# Varying a minibinder against QseB, one side chain at a time

The surface covered by this binder lay on QseB, a DNA-binding transcriptional activator from Pseudomonadota. It comprised one face of a helix near the N-terminus, neighboring loops and the start of a later helix, with a mix of hydrophobic and acidic side chains.

Target sequence: MRLLLAEDDWMIGQALREGLNQEGFVVDWVQDGHQAELALKVAEADYALLLLDLGLPRLSGLDLLTDLRRRGAGIPVLILTARDSLSDRVLGLNSGADDYLVKPFELDELVARIHALVRRAAGRAEPVVEHGPLRLLPVKRECWLRGEPVELSAREFDLLYALLEKPGAVLSRTRLEERVYGWGQEVVSNAIDVHIHHLRKKLGPGFIVNVRGVGYRVAQA

Starting minibinder, 67 residues: MTEQQRARRIFALRMFAQVTAKMRERAEAAGGGPHAEEARAIYRRLVRLFLKNLREFLDELEEDARQ

Predicted structure:
């Protein structure tokens, strides 16, 4: 599940990205409103939720949210705000935010609110990804094989979901790294190959096909 | 440093400490598996970043106290 984090404080932003990565999210982190606007223009459909600090430099978070809603974007927005910004909270909700969280907050509270908002948005469309005997529930983050539950790690789930978005398409290792770890993060060498190995063990050796010199795809159903 | 700036720095440090502590627990729980080294590397980086930011904050508090 991919998130956009717009937070200008380096220490808060780094801590949130690392904490959310531990919870299985892929986080693209930007430090100003122009970068957030660009990320949304390029890849809005890939984000499950926007985490938005209203006090961003260059383009205010409130202006960003207002523009986003005026163009009809329905992406869930969770505002991160200081307690002393009561007027910002009211304006943010009136401008189309789905929820807010007052600093200081706990990481577990943030994660719980993210899951609640994503679940609510998915209740409007309940997608099921089916591929042969496999069923993937992207919102619940569940995987079923021949009607039996299969336990996947967060990274294994994200990798499998990426491969199933266009069945039969070959995704390069680099593309899979972007989908699983996000932009600009250092990736431990061969991490994708490890996740593929574990997926093959759980799903069967023929489910994921290595296209030598190109990448990976799912086998035809 | 203003009172608002101090509160923001304290929140950032508390959040970073929580994330670092959770990463330590995850690295310990991972044992010797292939994800354990990734978790330990992240933990070491978080500890270094936390300590650097903490030292900077303490230096600023000490400078303020000299006035």
């Amino acid at each position: 599940m991919r998130l956009l984090l717009a937070e200008d404080d380096w220490m808060i932003g780094q801590a949130l990205r690392e904490g959310l990565n531990q919870e299985g999210f892929v986080v693209d982190w930007v430090q100003d409103g122009h970068q957030a606007e660009l990320a949304l223009k390029v890849a809005e459909a890939d984000y499950a939720l926007l985490l938005l600090d209203l006090g961003l430099p260059r383009l205010s978070g409130l202006d960003l949210l207002t523009d986003l809603r005026r163009r009809g974007a329905g992406i869930p927005v969770l505002i991160l705000t200081a307690r002393d910004s009561l007027s910002d909270r009211v304006l943010g909700l009136n401008s189309g935010a789905d929820d807010y969280l007052v600093k200081p907050f706990e990481l577990d509270e943030l994660v719980a609110r993210i899951h609640a908002l994503v679940r609510r948005a998915a209740g409007r469309a309940e997608p099921v990804v089916e591929h042969g005997p496999l069923r993937l529930l992207p919102v619940k983050r569940e995987c079923w094989l021949r009607g039996e539950p299969v336990e996947l790690s967060a990274r294994e789930f994200d990798l499998l979901y990426a491969l199933l978005e266009k069945p039969g398409a070959v995704l390069s290792r680099t593309r899979l790294e972007e989908r699983v770890y996000g932009w600009g993060q250092e990736v431990v060498s061969n991490a994708i190959d490890v996740h593929i190995h574990h997926l093959r063990k759980k799903l069967g050796p023929g489910f994921i096909v290595n296209v030598r010199g190109v990448g990976y795809r799912v086998a035809q159903a | 440093m203003t009172e608002q700036q101090r509160a923001r720095r304290i929140f950032a440090l508390r959040m970073f400490a929580q994330v670092t502590a959770k990463m330590r627990e995850r690295a310990e729980a991972a044992g010797g598996g292939p994800h354990a080294e990734e978790a330990r590397a992240i933990y070491r980086r978080l500890v270094r970043l936390f300590l650097k930011n903490l030292r900077e904050f303490l230096d600023e508090l000490e400078e303020d106290a000299r006035q």

Every structure and every verdict on binding here came from computation, not measurement. Each variant added a mutation to the best design so far and was compared with it.

## 1. M15L

When M15L was modeled, the complex with the target was stabilized. The starting design could not be placed reliably on QseB, so the contacts of Met15, in binder helix 1, were unknown. Leu15 rested against target Ala15 and Leu16, and its compact, branched shape may have suited this hydrophobic patch better than flexible methionine. M15L was carried forward.

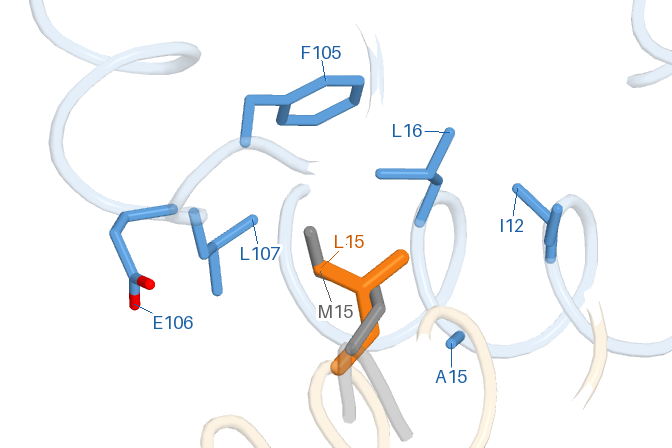
M15L near target Ala15, Leu16 and Leu107, with the old side chain gray, the new one orange and target residues blue. These views use one predicted model apiece and draw its polar contacts as dashes; the description keeps to bonds found in a majority of the models.

## 2. Q18A

Taken on its own, Q18A appeared to disfavor predicted binding. In binder helix 1, Gln18 had hydrogen-bonded to target Glu106 and the backbone of target Leu107. Alanine, short and nonpolar, kept no consistent contact, and the backbone of binder Val19 also lost its hydrogen bond to target Gln22. These losses probably explained the decline, and Gln18 stayed.

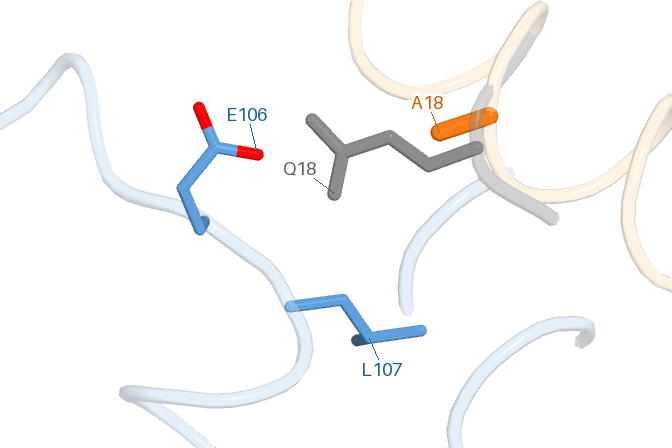
Q18A beside target Glu106 and Leu107.

## 3. A12R

The predicted effect of A12R was strongly unfavorable for binding. Ala12, in binder helix 1, had nestled against target Met11 and Ile12, whereas the arginine variant had no dependable bound arrangement. A long, charged side chain probably could not fit where a methyl group had sat. The mutation was dropped.

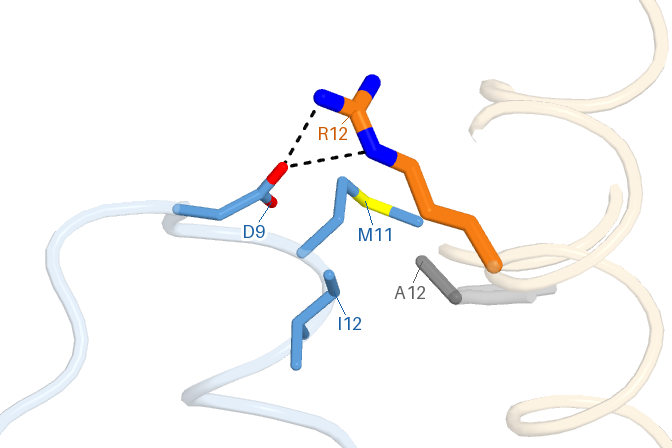
A12R with target Asp9, Met11 and Ile12.

## 4. K22Q

The K22Q variant showed essentially unchanged predicted binding. Lys22, in binder helix 1, had formed salt bridges with target Glu23 and Asp108, while neutral glutamine only grazed target Gln22 and Leu107. Binder Gln18 also lost its hydrogen bonds. The contacts did not explain why this cost so little. Lys22 was retained.

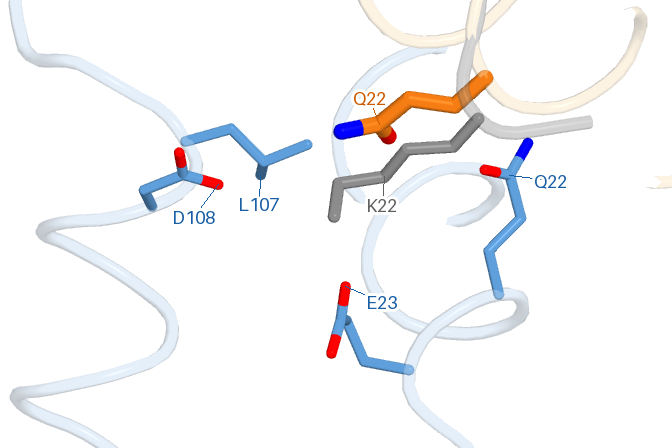
K22Q among target Gln22, Glu23, Leu107 and Asp108.

## 5. E56I

When E56I was modeled, the complex was greatly stabilized. Glu56, in binder helix 2, had made no lasting contact with QseB, but isoleucine lay against target Trp10 and Met11. Covering these hydrophobic side chains plausibly drove the gain.

Elsewhere, binder Arg9 gained a salt bridge with target Asp9 and contact with target Met11, and binder Leu49 met target Glu18. Binder Phe16 lost touch with target Met11. M15L/E56I became the best design so far.

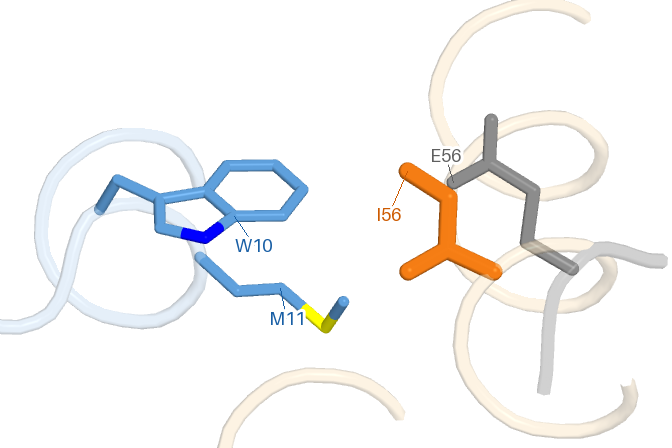
E56I next to target Trp10 and Met11.

## 6. F16Y

On its own, F16Y appeared to weaken predicted binding. Phe16, in binder helix 1, had leaned on target Gln14 and Ala15. Tyrosine preserved those contacts and added a hydrogen bond to the same glutamine, so the contacts alone did not explain the result. Perhaps the bond failed to repay the cost of taking the hydroxyl out of water. Phe16 stayed.

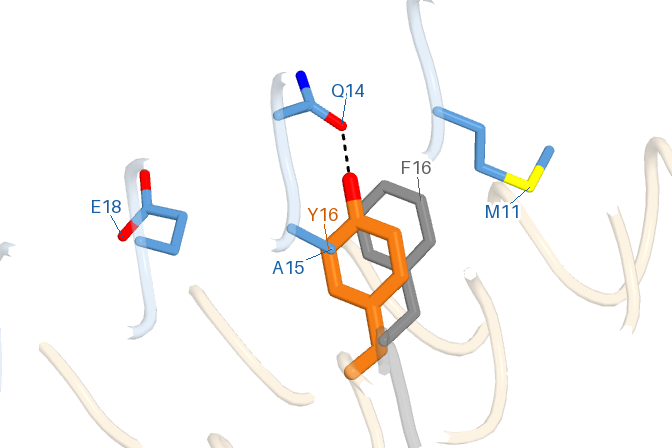
F16Y with target Met11, Gln14, Ala15 and Glu18.

## 7. L46Q

The computed effect of L46Q was favorable for binding. Leu46, in binder helix 2, had touched target Glu18. Glutamine maintained that contact and added a hydrogen bond, suggesting that an amide suited the carboxylate better than a hydrocarbon did. Binder Arg9 also gained contact with target Trp10. M15L/L46Q/E56I became the best design so far.

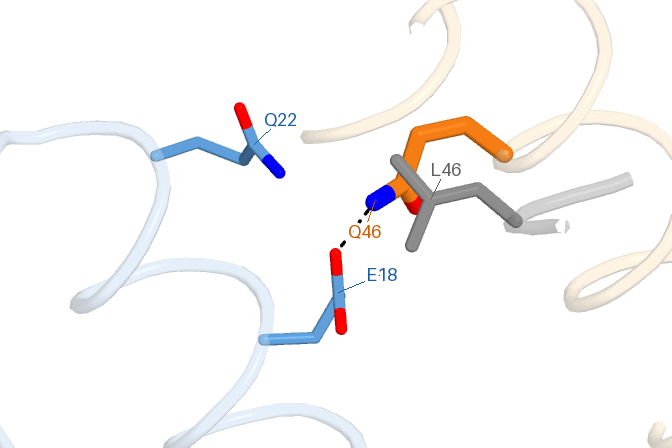
L46Q near target Glu18 and Gln22.

## 8. A12K

The A12K variant showed poorer predicted binding. Like alanine, lysine contacted target Met11 and Ile12, and it added contact and a salt bridge with target Asp9. However, the binder shifted. Its Arg9 lost the bridge to that aspartate and contact with target Trp10, and its Arg8 left target Ile12.

New contacts from binder Phe16 and Val19 apparently did not compensate. Making room for lysine seemed to cost more than its charge returned, and Ala12 remained.

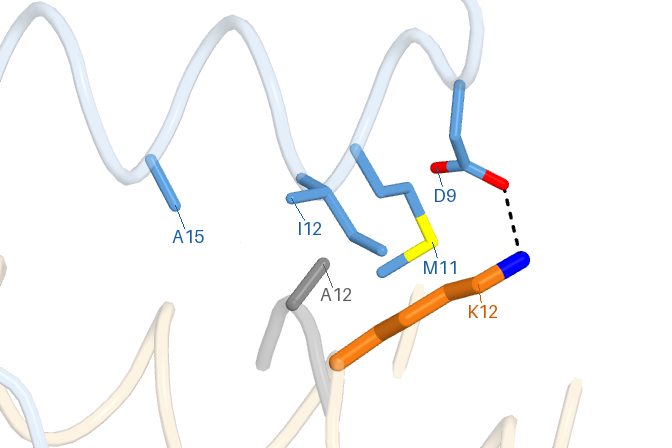
A12K beside target Asp9, Met11, Ile12 and Ala15.

## 9. N53Y

Modeling N53Y gave a greatly destabilized complex. Asn53, in binder helix 2, had touched target Met11 and hydrogen-bonded to target Gln14. Tyrosine spread across target Trp10, Met11 and Gln14 without that bond. Binder Gln46 parted from target Glu18 and binder Arg9 from target Trp10, although binder Lys22 and Arg26 gained contacts. The ring may have both removed a useful polar link and unsettled helix 2. It was not kept.

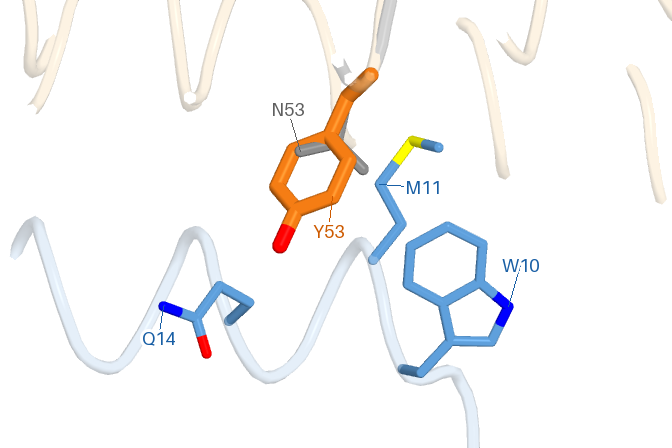
N53Y with target Trp10, Met11 and Gln14, the old binder overlaid on the new pose.

## 10. F16Y with Gln46 present

Added to M15L/L46Q/E56I, F16Y again appeared to disfavor predicted binding. Tyrosine retained phenylalanine's contacts with target Gln14 and Ala15 and hydrogen-bonded to the former. This time binder Gln46 lost its hold on target Glu18 and binder Arg9 left target Trp10, while binder Val19, Lys22 and Arg26 gained contacts. Because tyrosine fared worse with or without Gln46, the hydroxyl itself was the likelier problem. Phe16 was kept.

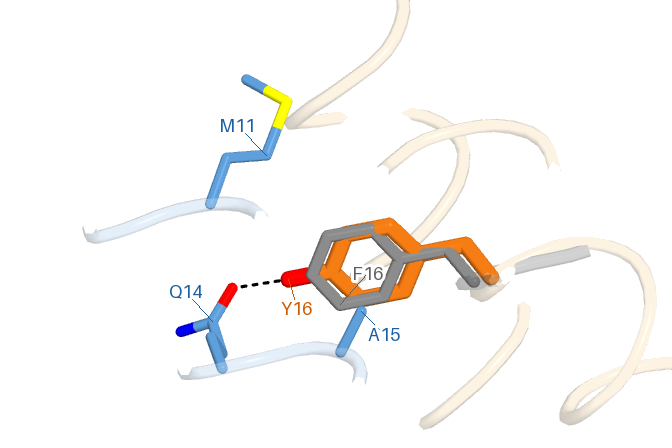
F16Y near target Met11, Gln14 and Ala15, the old binder superimposed on the new pose.

## 11. F11W

The predicted effect of F11W was unfavorable for binding. Phe11, in binder helix 1, had sat against target Ile12 and the target loop residues Lys103, Pro104 and Phe105. Tryptophan kept these partners and hydrogen-bonded to the Phe105 backbone, and binder Arg26 gained contact with target Gln22.

However, binder Gln18 lost its close fit against target Glu106 and its bond to the target Leu107 backbone, and binder Gln46 lost its bond to target Glu18. The larger ring may have disturbed these polar links, and it was set aside.

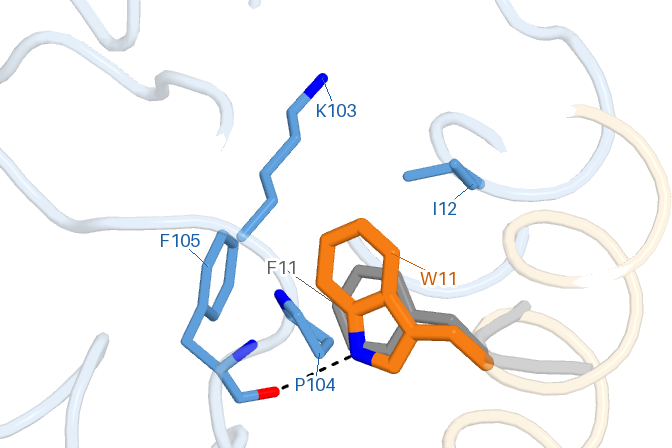
F11W with target Ile12, Lys103, Pro104 and Phe105, the old binder overlaid on the new pose.

## 12. L49H

The L49H variant showed weaker binding in the prediction. Leu49, in binder helix 2, had rested on target Glu18, which histidine only brushed. Binder Gln46 also fitted less closely against that glutamate, though binder Val19, Lys22 and Arg26 gained contacts. A flat, polar ring probably covered the glutamate's carbon chain less well. Leu49 stayed.

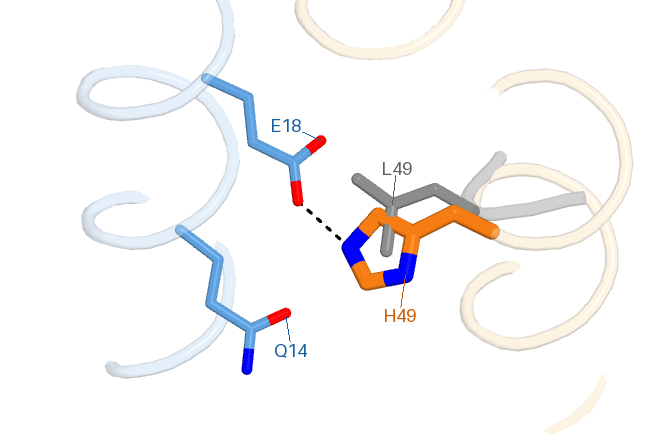
L49H beside target Gln14 and Glu18.

## 13. A12L

When A12L was modeled, the complex was severely destabilized. Alanine had fitted against target Met11 and Ile12, but with leucine the binder could not be positioned with any certainty. Since leucine, lysine and arginine all fared worse, size rather than charge was the likely constraint. Ala12 was retained.

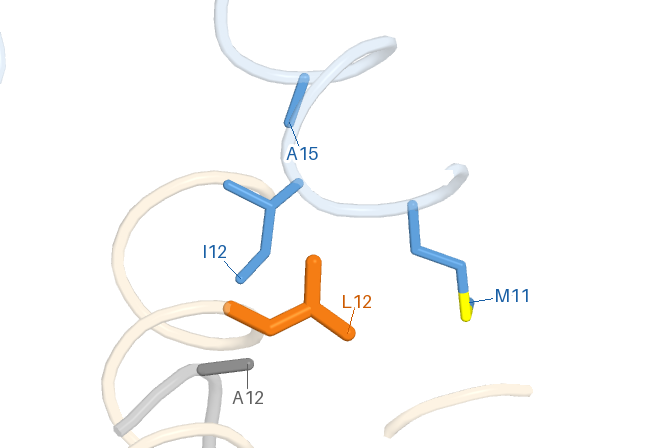
A12L near target Met11, Ile12 and Ala15.

## 14. Q18W

By itself, Q18W appeared to disfavor predicted binding. Binder Gln18 had hydrogen-bonded to target Glu106 and the target Leu107 backbone, whereas tryptophan merely skimmed target Glu106 and Asp108. Binder Gln46 also sat less snugly on target Glu18. Together with Q18A, this suggested that the site rewarded well-placed hydrogen bonds more than bulk. Gln18 remained.

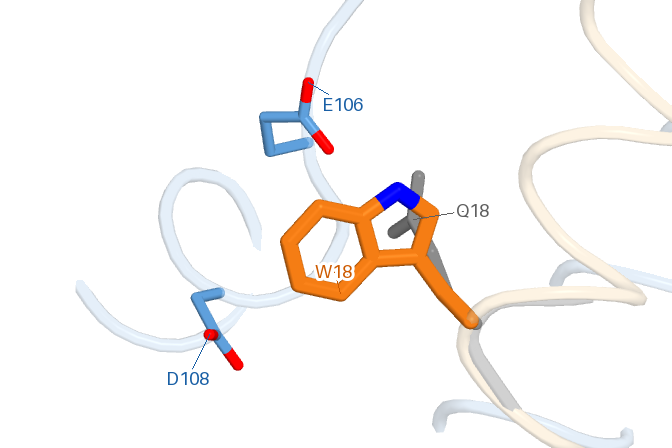
Q18W with target Glu106 and Asp108, the old binder superimposed on the new pose.

## 15. L49A

The computed effect of L49A was unfavorable for binding. Unlike leucine, alanine made no persistent contact with target Glu18. Binder Gln46 lost that glutamate too, and binder Arg9 left target Trp10, while binder Val19 and Arg26 gained contacts. As with histidine, poorer coverage of the glutamate was a plausible cause. The mutation was discarded.

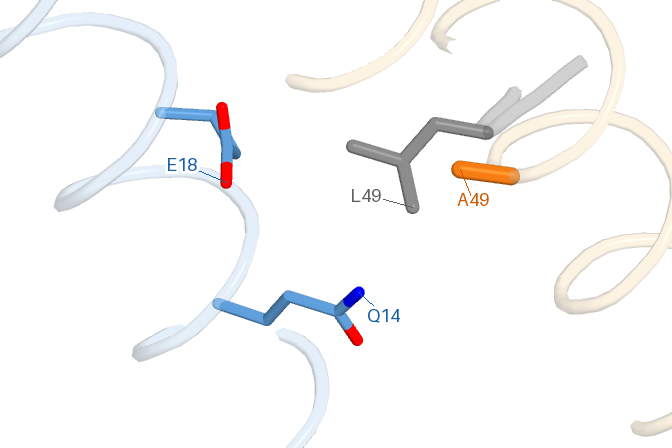
L49A next to target Gln14 and Glu18.

## What the predictions favored on QseB

The best design overall was M15L/L46Q/E56I, which had a confidently modeled interface and far better predicted binding than the start.

Final sequence: MTEQQRARRIFALRLFAQVTAKMRERAEAAGGGPHAEEARAIYRRQVRLFLKNLRIFLDELEEDARQ

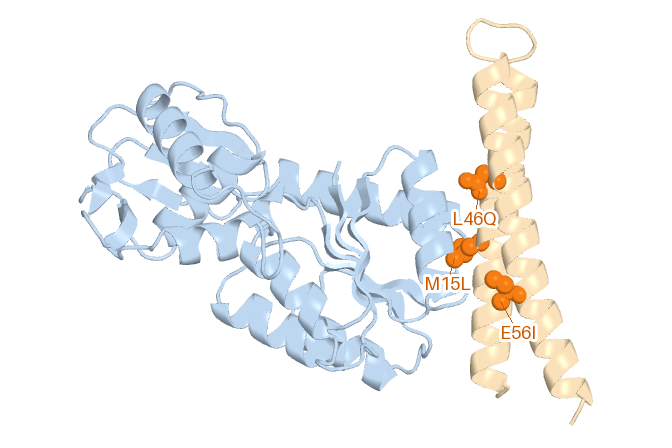
The whole final complex, with the target pale blue, the binder pale orange and side chains that differ from the start as orange spheres.

The predictions favored a hydrophobic center on binder helix 1: Phe11 against the target loop, a very small residue at position 12, and Leu15 and Phe16 along the target helix. On binder helix 2, they favored isoleucine at 56 over target Trp10 and Met11, and leucine at 49 against target Glu18.

Around this center, they preferred hydrogen-bonding amides: binder Gln18 for target Glu106 and the Leu107 backbone, binder Gln46 for target Glu18, and binder Asn53 for target Gln14. Binder Arg9, Arg14, Lys22, Arg26 and Arg45 paired with the target's acidic residues, although only Lys22 was varied, and its charge appeared dispensable.

The changes to avoid in the binder were a long side chain at 12, larger aromatics at 11 or 16, loss of the amide at 18 or 53, and a small or polar replacement at 49. A new hydrogen bond or salt bridge did not by itself ensure better predicted binding, particularly when existing contacts were lost in exchange.